Mutations in a minibinder against a bacterial four helix bundle protein

The target is a bacterial four helix bundle protein.

Target sequence: MPETKKPIRSFRDLDVYQNAYKAMLIVHKQILPKLPQHEKFDLFDQLSRSTKAVPRLITEGYTKKHQKAGFQKYIDDAHTESNETIVGLEQCKDLYNIESGLCDQLVDSYDKISRQLFNLAEAWDKFTNRRRTSPPSNDTRGADEQRITT

Starting binder sequence: MTLAERIKALLDEAFEAGDDLGSAEVRFLLRSAAEEAAEGGLLEEVVEAMSEWIGERSPEYKDEVEEIKNAEVVTIETVEKLIEVIAKIIENN

Predicted structure:
Amino acid sequence: MPETKKPIRSFRDLDVYQNAYKAMLIVHKQILPKLPQHEKFDLFDQLSRSTKAVPRLITEGYTKKHQKAGFQKYIDDAHTESNETIVGLEQCKDLYNIESGLCDQLVDSYDKISRQLFNLAEAWDKFTNRRRTSPPSNDTRGADEQRITT
Amino acid sequence: MTLAERIKALLDEAFEAGDDLGSAEVRFLLRSAAEEAAEGGLLEEVVEAMSEWIGERSPEYKDEVEEIKNAEVVTIETVEKLIEVIAKIIENN
Repeated sequence: MPETKKPIRSFRDLDVYQNAYKAMLIVHKQILPKLPQHEKFDLFDQLSRSTKAVPRLITEGYTKKHQKAGFQKYIDDAHTESNETIVGLEQCKDLYNIESGLCDQLVDSYDKISRQLFNLAEAWDKFTNRRRTSPPSNDTRGADEQRITT
Repeated sequence: MTLAERIKALLDEAFEAGDDLGSAEVRFLLRSAAEEAAEGGLLEEVVEAMSEWIGERSPEYKDEVEEIKNAEVVTIETVEKLIEVIAKIIENN
């Protein structure tokens, strides 16, 4: 579906959701049916699940955004599934020469989705993290000590 | 951090992400922040932060922002109008 600029009223209005759903349909219609039978419970199953997981996890994050860490958890998981989908598509291409041009296009699409999910999760985290009473242990150790001494 | 500082930091992050954070996602994030602020009676702080960010980033929208701010009552609709200005700024980045 094309990108929309109307007010956000549903998880369906998110650009990343629409991109993930569209890409998932192409993988299921054009890539998965061409895998050899011996992959049915291996690469086929893995790729089928990862592509379906991305829009589902975005929806869960959207729905649970008011719960502590709910949005962040599911968007991070969707990001992981997008990267696993990239690897699966590369395997389809490299092992079986399945639709090499389309696989390249789909890898580009999932790379964009992955960056969108990463940035969405980062933006959400920075907004919610700035409400916390204590800093994250890795990135603010020095800043914490400076704040305490000043 | 103050709510205003958090709003401006969110806007800076969205601007720096370019195409990797779409306008629908930006609208979602800002709408979510405004809803939280409205529950706390802080919606005017959100309007001020957004207006300041727009003025710093894209002063060509100054008259539009002033017209939006001239509403006698700050509402979610006021914020939605500012979000549309911000979305244009980000899309033109």

All structures and binding outcomes described here come from a structure prediction model, not from experiments.

The starting binder is the first working design, against which variants are compared until one replaces it. The first variant is D20N/L29F. Binder D20 forms salt bridges with target K112 and R115, and binder L29 rests against target L120 and W124. The variant is predicted to bind worse. F29 adds target F71 and A123, but N20 only grazes the target, so the lost charge pairing may outweigh the broader hydrophobic contact.

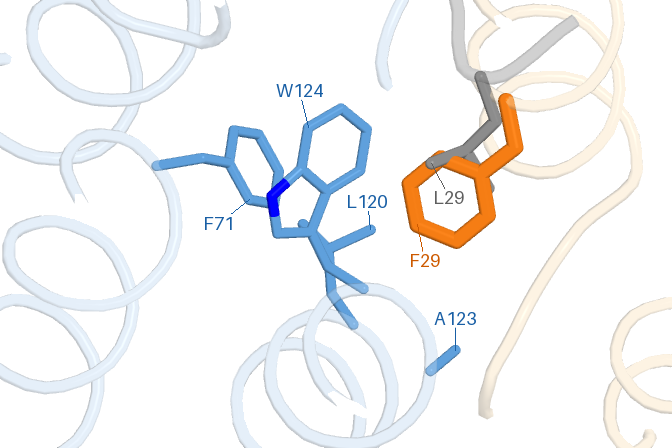
L29F near target F71, L120, A123 and W124, with the old side chain gray, the new one orange and target residues blue. Only one of the repeated predictions is pictured each time, with dashes for its possible hydrogen bonds; the text counts only contacts that most of the models share.

In E25D/R31Q, the original E25 hydrogen bonds to the backbone of target D15 and V16, while R31 scarcely reaches target I8. The pair is predicted to bind better and becomes the working design. The shorter D25 keeps both backbone bonds, and Q31 lies against target P7 and I8, bonding to the I8 backbone. A neutral amide plausibly suits this lysine-rich target loop better than arginine, though neither mutation is tested alone.

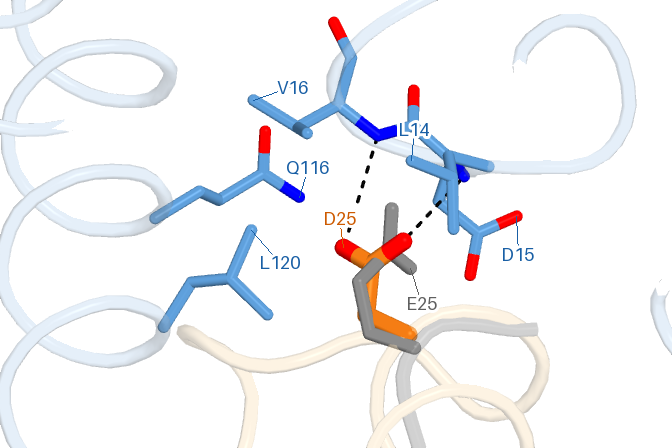
E25D near target L14, D15, V16, Q116 and L120.

R6E/D20A replaces R6, which contacts target F127 and bonds to its backbone, and D20, the partner of target K112 and R115. By the model, this variant is far less likely to bind. The binder shifts, E6 is left with marginal contact, and A20 bonds only through its backbone, to target N119. Weakening two separate anchors at once may explain the large decline.

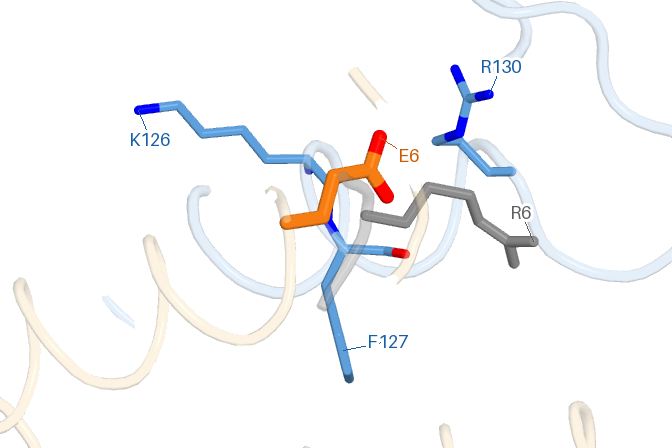
R6E near target K126, F127 and R130.

E13A/E35L alters E13, which touches target E122, A123 and K126, and E35, which pairs with target K65 and bonds to H66. Predicted binding is about the same, so the working design stays. A13 touches only target A123, and L35 has no lasting contact. Either both glutamates contribute little, or relief of repulsion from target E122 offsets the losses.

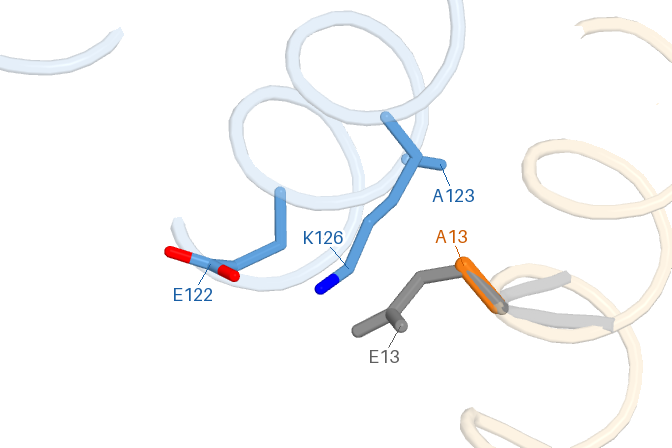
E13A near target E122, A123 and K126.

L10K/D25S/L29F/E84P changes two leucines beside target W124, the aspartate that holds target D15 and V16, and a glutamate bonded to the backbone of target K5. The variant is predicted to bind far worse, and the model cannot place it reliably. A charge on a hydrophobic face and a proline within a helix are both plausible causes, but their effects cannot be separated from the rest.

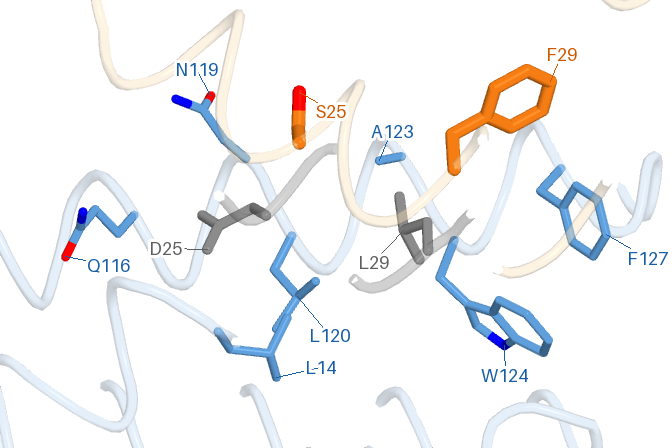
D25S and L29F near target L14, L120, A123, W124 and F127.

R27Q/S32H replaces R27, which lies against target I8, and S32, which touches target K65 and W124. The model predicts tighter binding, and this becomes the working design. Q27 keeps the I8 contact and adds a hydrogen bond to the backbone of target K6, while H32 rests against target W124. The added bond, one less positive charge near the target's lysines and a ring beside the tryptophan could each help.

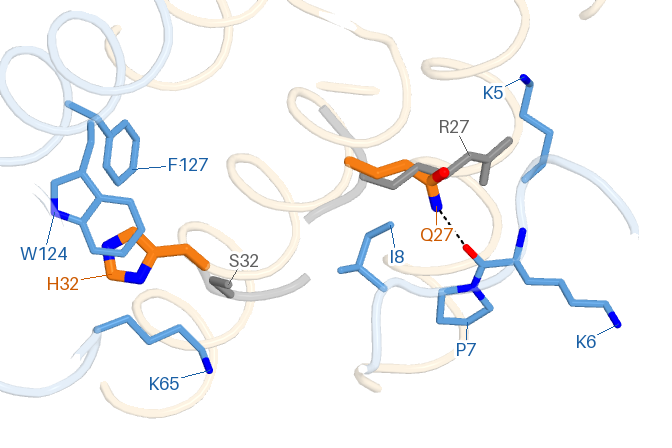
R27Q and S32H near target K6, I8, K65 and W124.

In D19E/D20A/D25S/A87G, the outgoing D19 and D20 form salt bridges with target K112, D20 also pairs with R115, D25 holds the target backbone, and A87 touches target K5. This variant is predicted to bind more weakly. E19 and A20 retain only backbone bonds, S25 makes faint contact, and G87 makes none consistently. The combined loss of polar anchors is the likely reason.

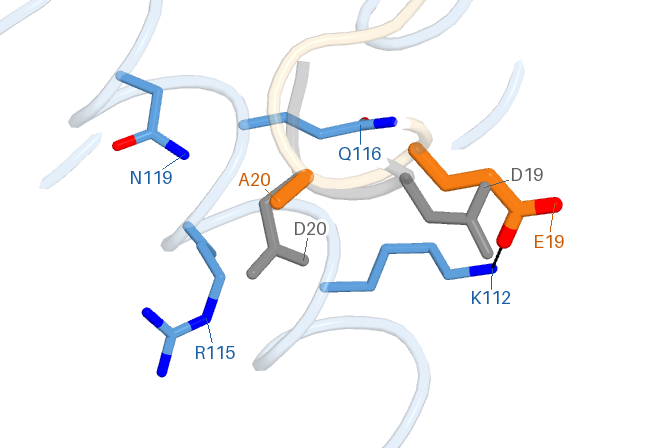
D19E and D20A near target K112, R115, Q116 and N119.

D25E/L29V restores glutamate at the position bonded to target D15 and V16 and shortens the leucine beside target L120 and W124. Predicted binding is essentially unchanged, and neither mutation is kept. E25 makes the same backbone bonds, and V29 touches target A123, W124 and F127. Either acid appears to serve at 25, which suggests that the earlier gain from E25D/R31Q owes more to Q31.

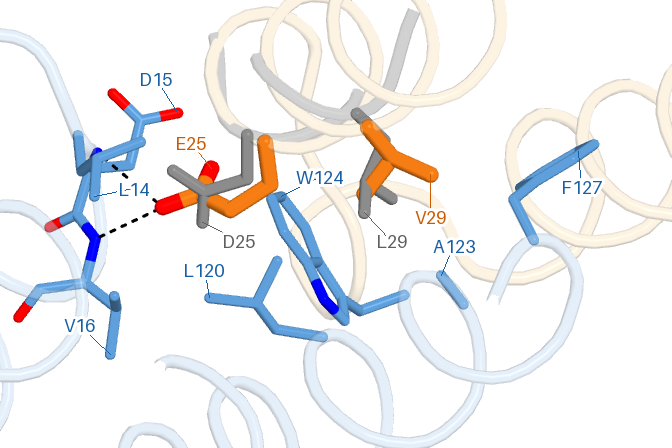
D25E and L29V near target D15, V16, L120, W124 and F127.

Q31I/A33P exchanges the glutamine bonded to target I8 and the alanine against target F127. The model rates the variant much less likely to bind. I31 loses contact, and although P33 still meets F127, binder L3 no longer does. Isoleucine cannot make the glutamine's hydrogen bond, and proline may distort the binder's second helix.

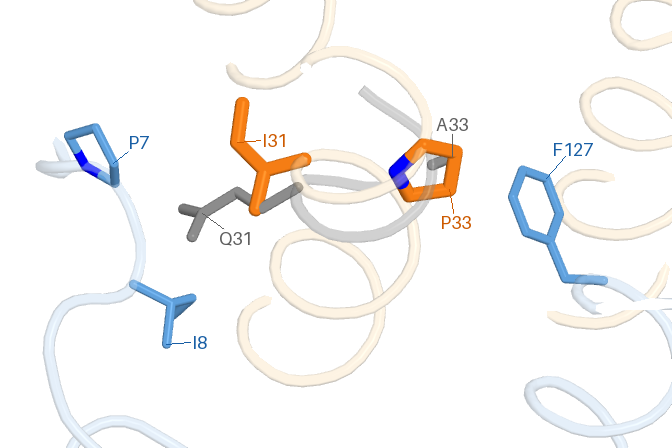
Q31I and A33P near target P7, I8 and F127.

L3Y/L21M/Q31E/H32D changes L3 at target F127, L21 at target N119 and L120, Q31 at target P7 and I8, and H32 at target W124. It is predicted to bind worse. Most contacts persist, but M21 loses target L120 and E31 loses target P7. Thinner packing, or an aspartate against the tryptophan, may be responsible.

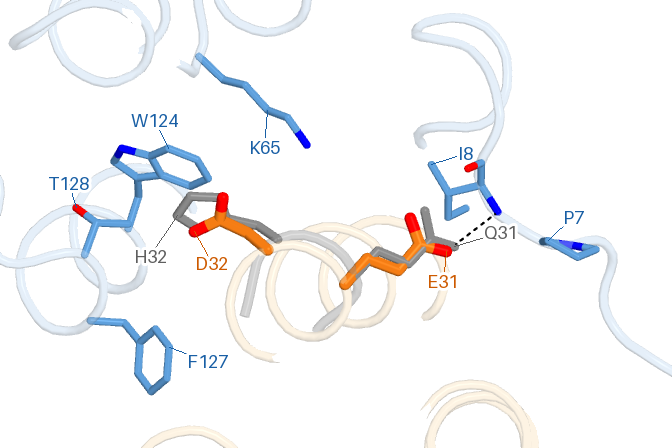
Q31E and H32D near target P7, I8 and W124.

R6E/D25S removes the arginine that touches target F127, R130 and R131 and the aspartate bonded to target D15 and V16. Weaker binding is predicted. E6 gains a salt bridge with target R130 but leaves F127, and S25 loses both backbone bonds. The new charge pair apparently does not make up for these losses.

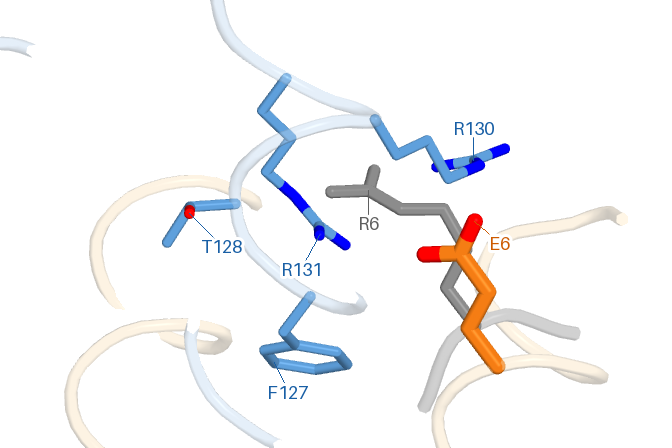
R6E near target F127, T128, R130 and R131.

In L10I/D25Y/Q31F/E35N, the outgoing L10 touches target F127, D25 and Q31 bond to the target backbone, and E35 only brushes target H66. The variant is far less likely to bind, by the model, which finds no dependable arrangement for the complex. Bulky rings in place of two polar anchors are a plausible cause.

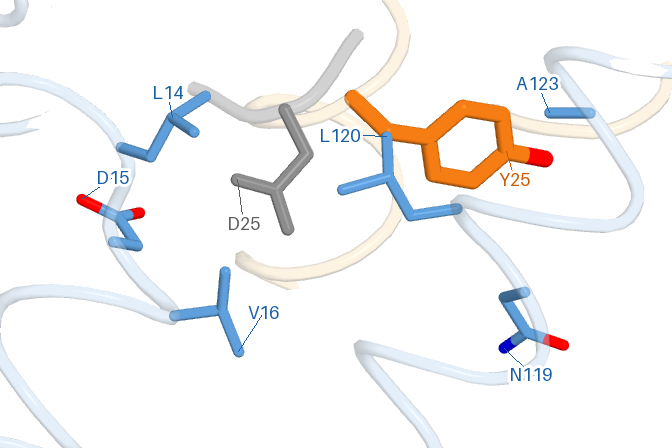
D25Y near target L14, D15, V16 and L120.

E16D/F28W changes E16, which has no regular target contact, and F28, which sits among target I8, L14, Y62, K65, F71 and W124. This variant is predicted to bind worse. D16 stays off the interface, and W28 keeps all those neighbors except W124. The pocket probably fits phenylalanine better than the larger indole, though aspartate could also weaken the binder's first helix.

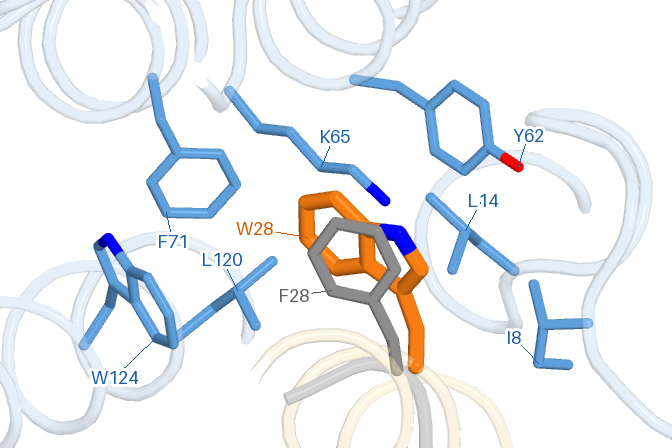
F28W near target I8, L14, Y62, K65, F71 and W124.

L21A/A33S replaces the leucine against target N119 and L120 and the alanine against target F127. The model predicts much weaker binding. A21 no longer reaches the target, and S33 only skims target F127 and T128. Losing nonpolar contact at both sites likely accounts for the drop.

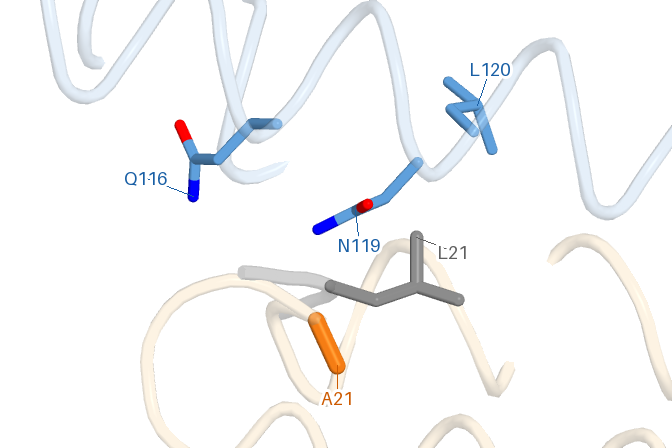
L21A near target Q116, N119 and L120.

E13V/A24S/L29V/E84N alters E13, now paired with target R130; A24, whose backbone bonds to target D15; L29, beside target L120 and W124; and E84, against target K5. It is predicted to bind more tightly and becomes the working design. V13 meets target E122, A123 and K126, and V29 keeps W124. S24 adds a hydrogen bond to target K5, while N84 touches target T4 and bonds to the K5 backbone. A firmer hold on this loop and an uncharged residue beside E122 may both help, but no single mutation can be credited.

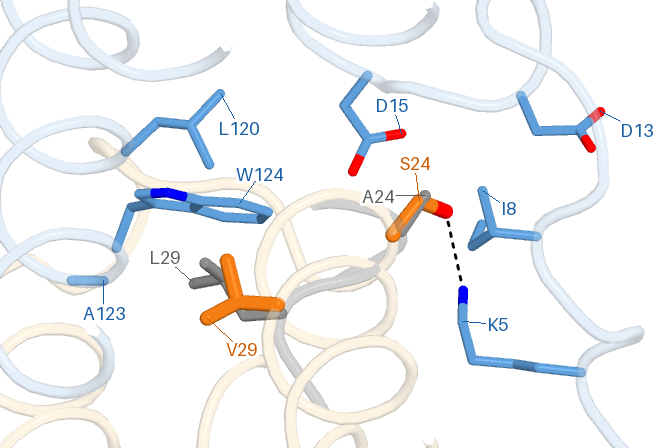
A24S and L29V near target K5, D15, L120 and W124.

R6E/L11M changes R6, bonded to the backbone of target F127, and L11, which lies off the interface. Predicted binding is comparable, so the working design is retained. M11 also stays clear of the target, while E6 touches target F127, bonds to T128 and forms salt bridges with R130 and R132. These contacts seem to compensate here, suggesting that the earlier R6E variants suffered from their accompanying mutations or a different setting.

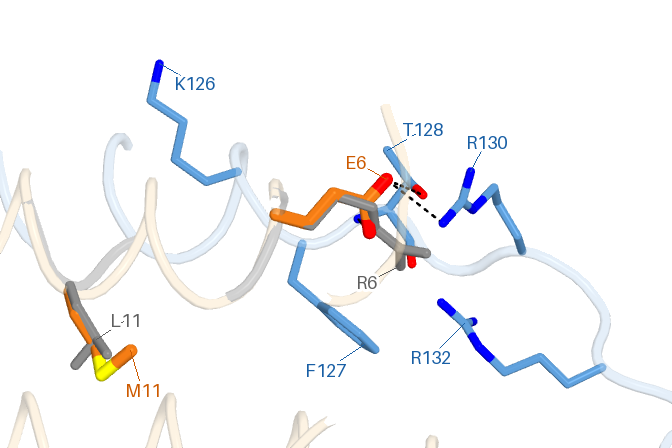
R6E and L11M, with the old binder laid onto the new pose, and target K126, F127, T128, R130 and R132.

The best design overall carries E13V/A24S/E25D/R27Q/L29V/R31Q/S32H/E84N. It has a confidently modelled interface and is predicted to bind far better than the starting binder.

Final binder sequence: MTLAERIKALLDVAFEAGDDLGSSDVQFVLQHAAEEAAEGGLLEEVVEAMSEWIGERSPEYKDEVEEIKNAEVVTIETVEKLINVIAKIIENN

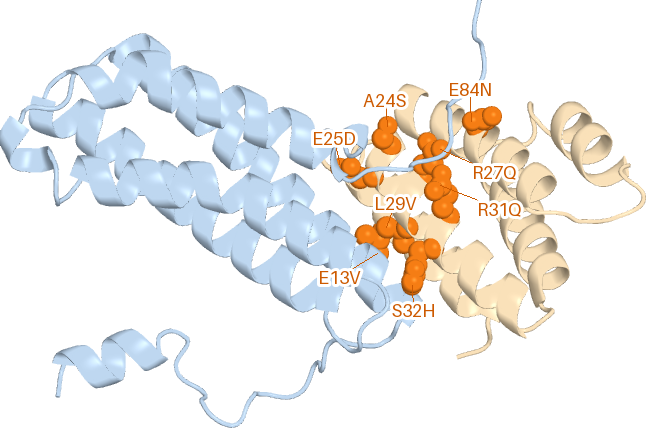
The final complex, with the target pale blue, the binder pale orange and side chains that differ from the start as orange spheres.

Against this target, the predictions favor a hydrophobic center surrounded by polar anchors, although every variant combines mutations, so individual preferences are inferred. Binder F28 fills the pocket around target L14, Y62 and F71, and L21 covers target N119 and L120. Binder L3, I7, L10 and A33 surround target F127, while valine or leucine at 29, together with H32, meets target W124. The favored anchors are aspartates at 19 and 20 for target K112 and R115, and either acid at 25 for the backbone of target D15 and V16. Target residues T4 to I8 are best matched by neutral hydrogen-bonding side chains: binder S24, Q27, Q31 and N84. Binder positions 6, 11, 13 and 35 appear more tolerant. The predictions disfavor removing the acid at 20 or 25, shrinking L21, enlarging F28, putting phenylalanine at 29 or a nonpolar residue at 31, adding charge at 10 or 32, and placing proline in a helix.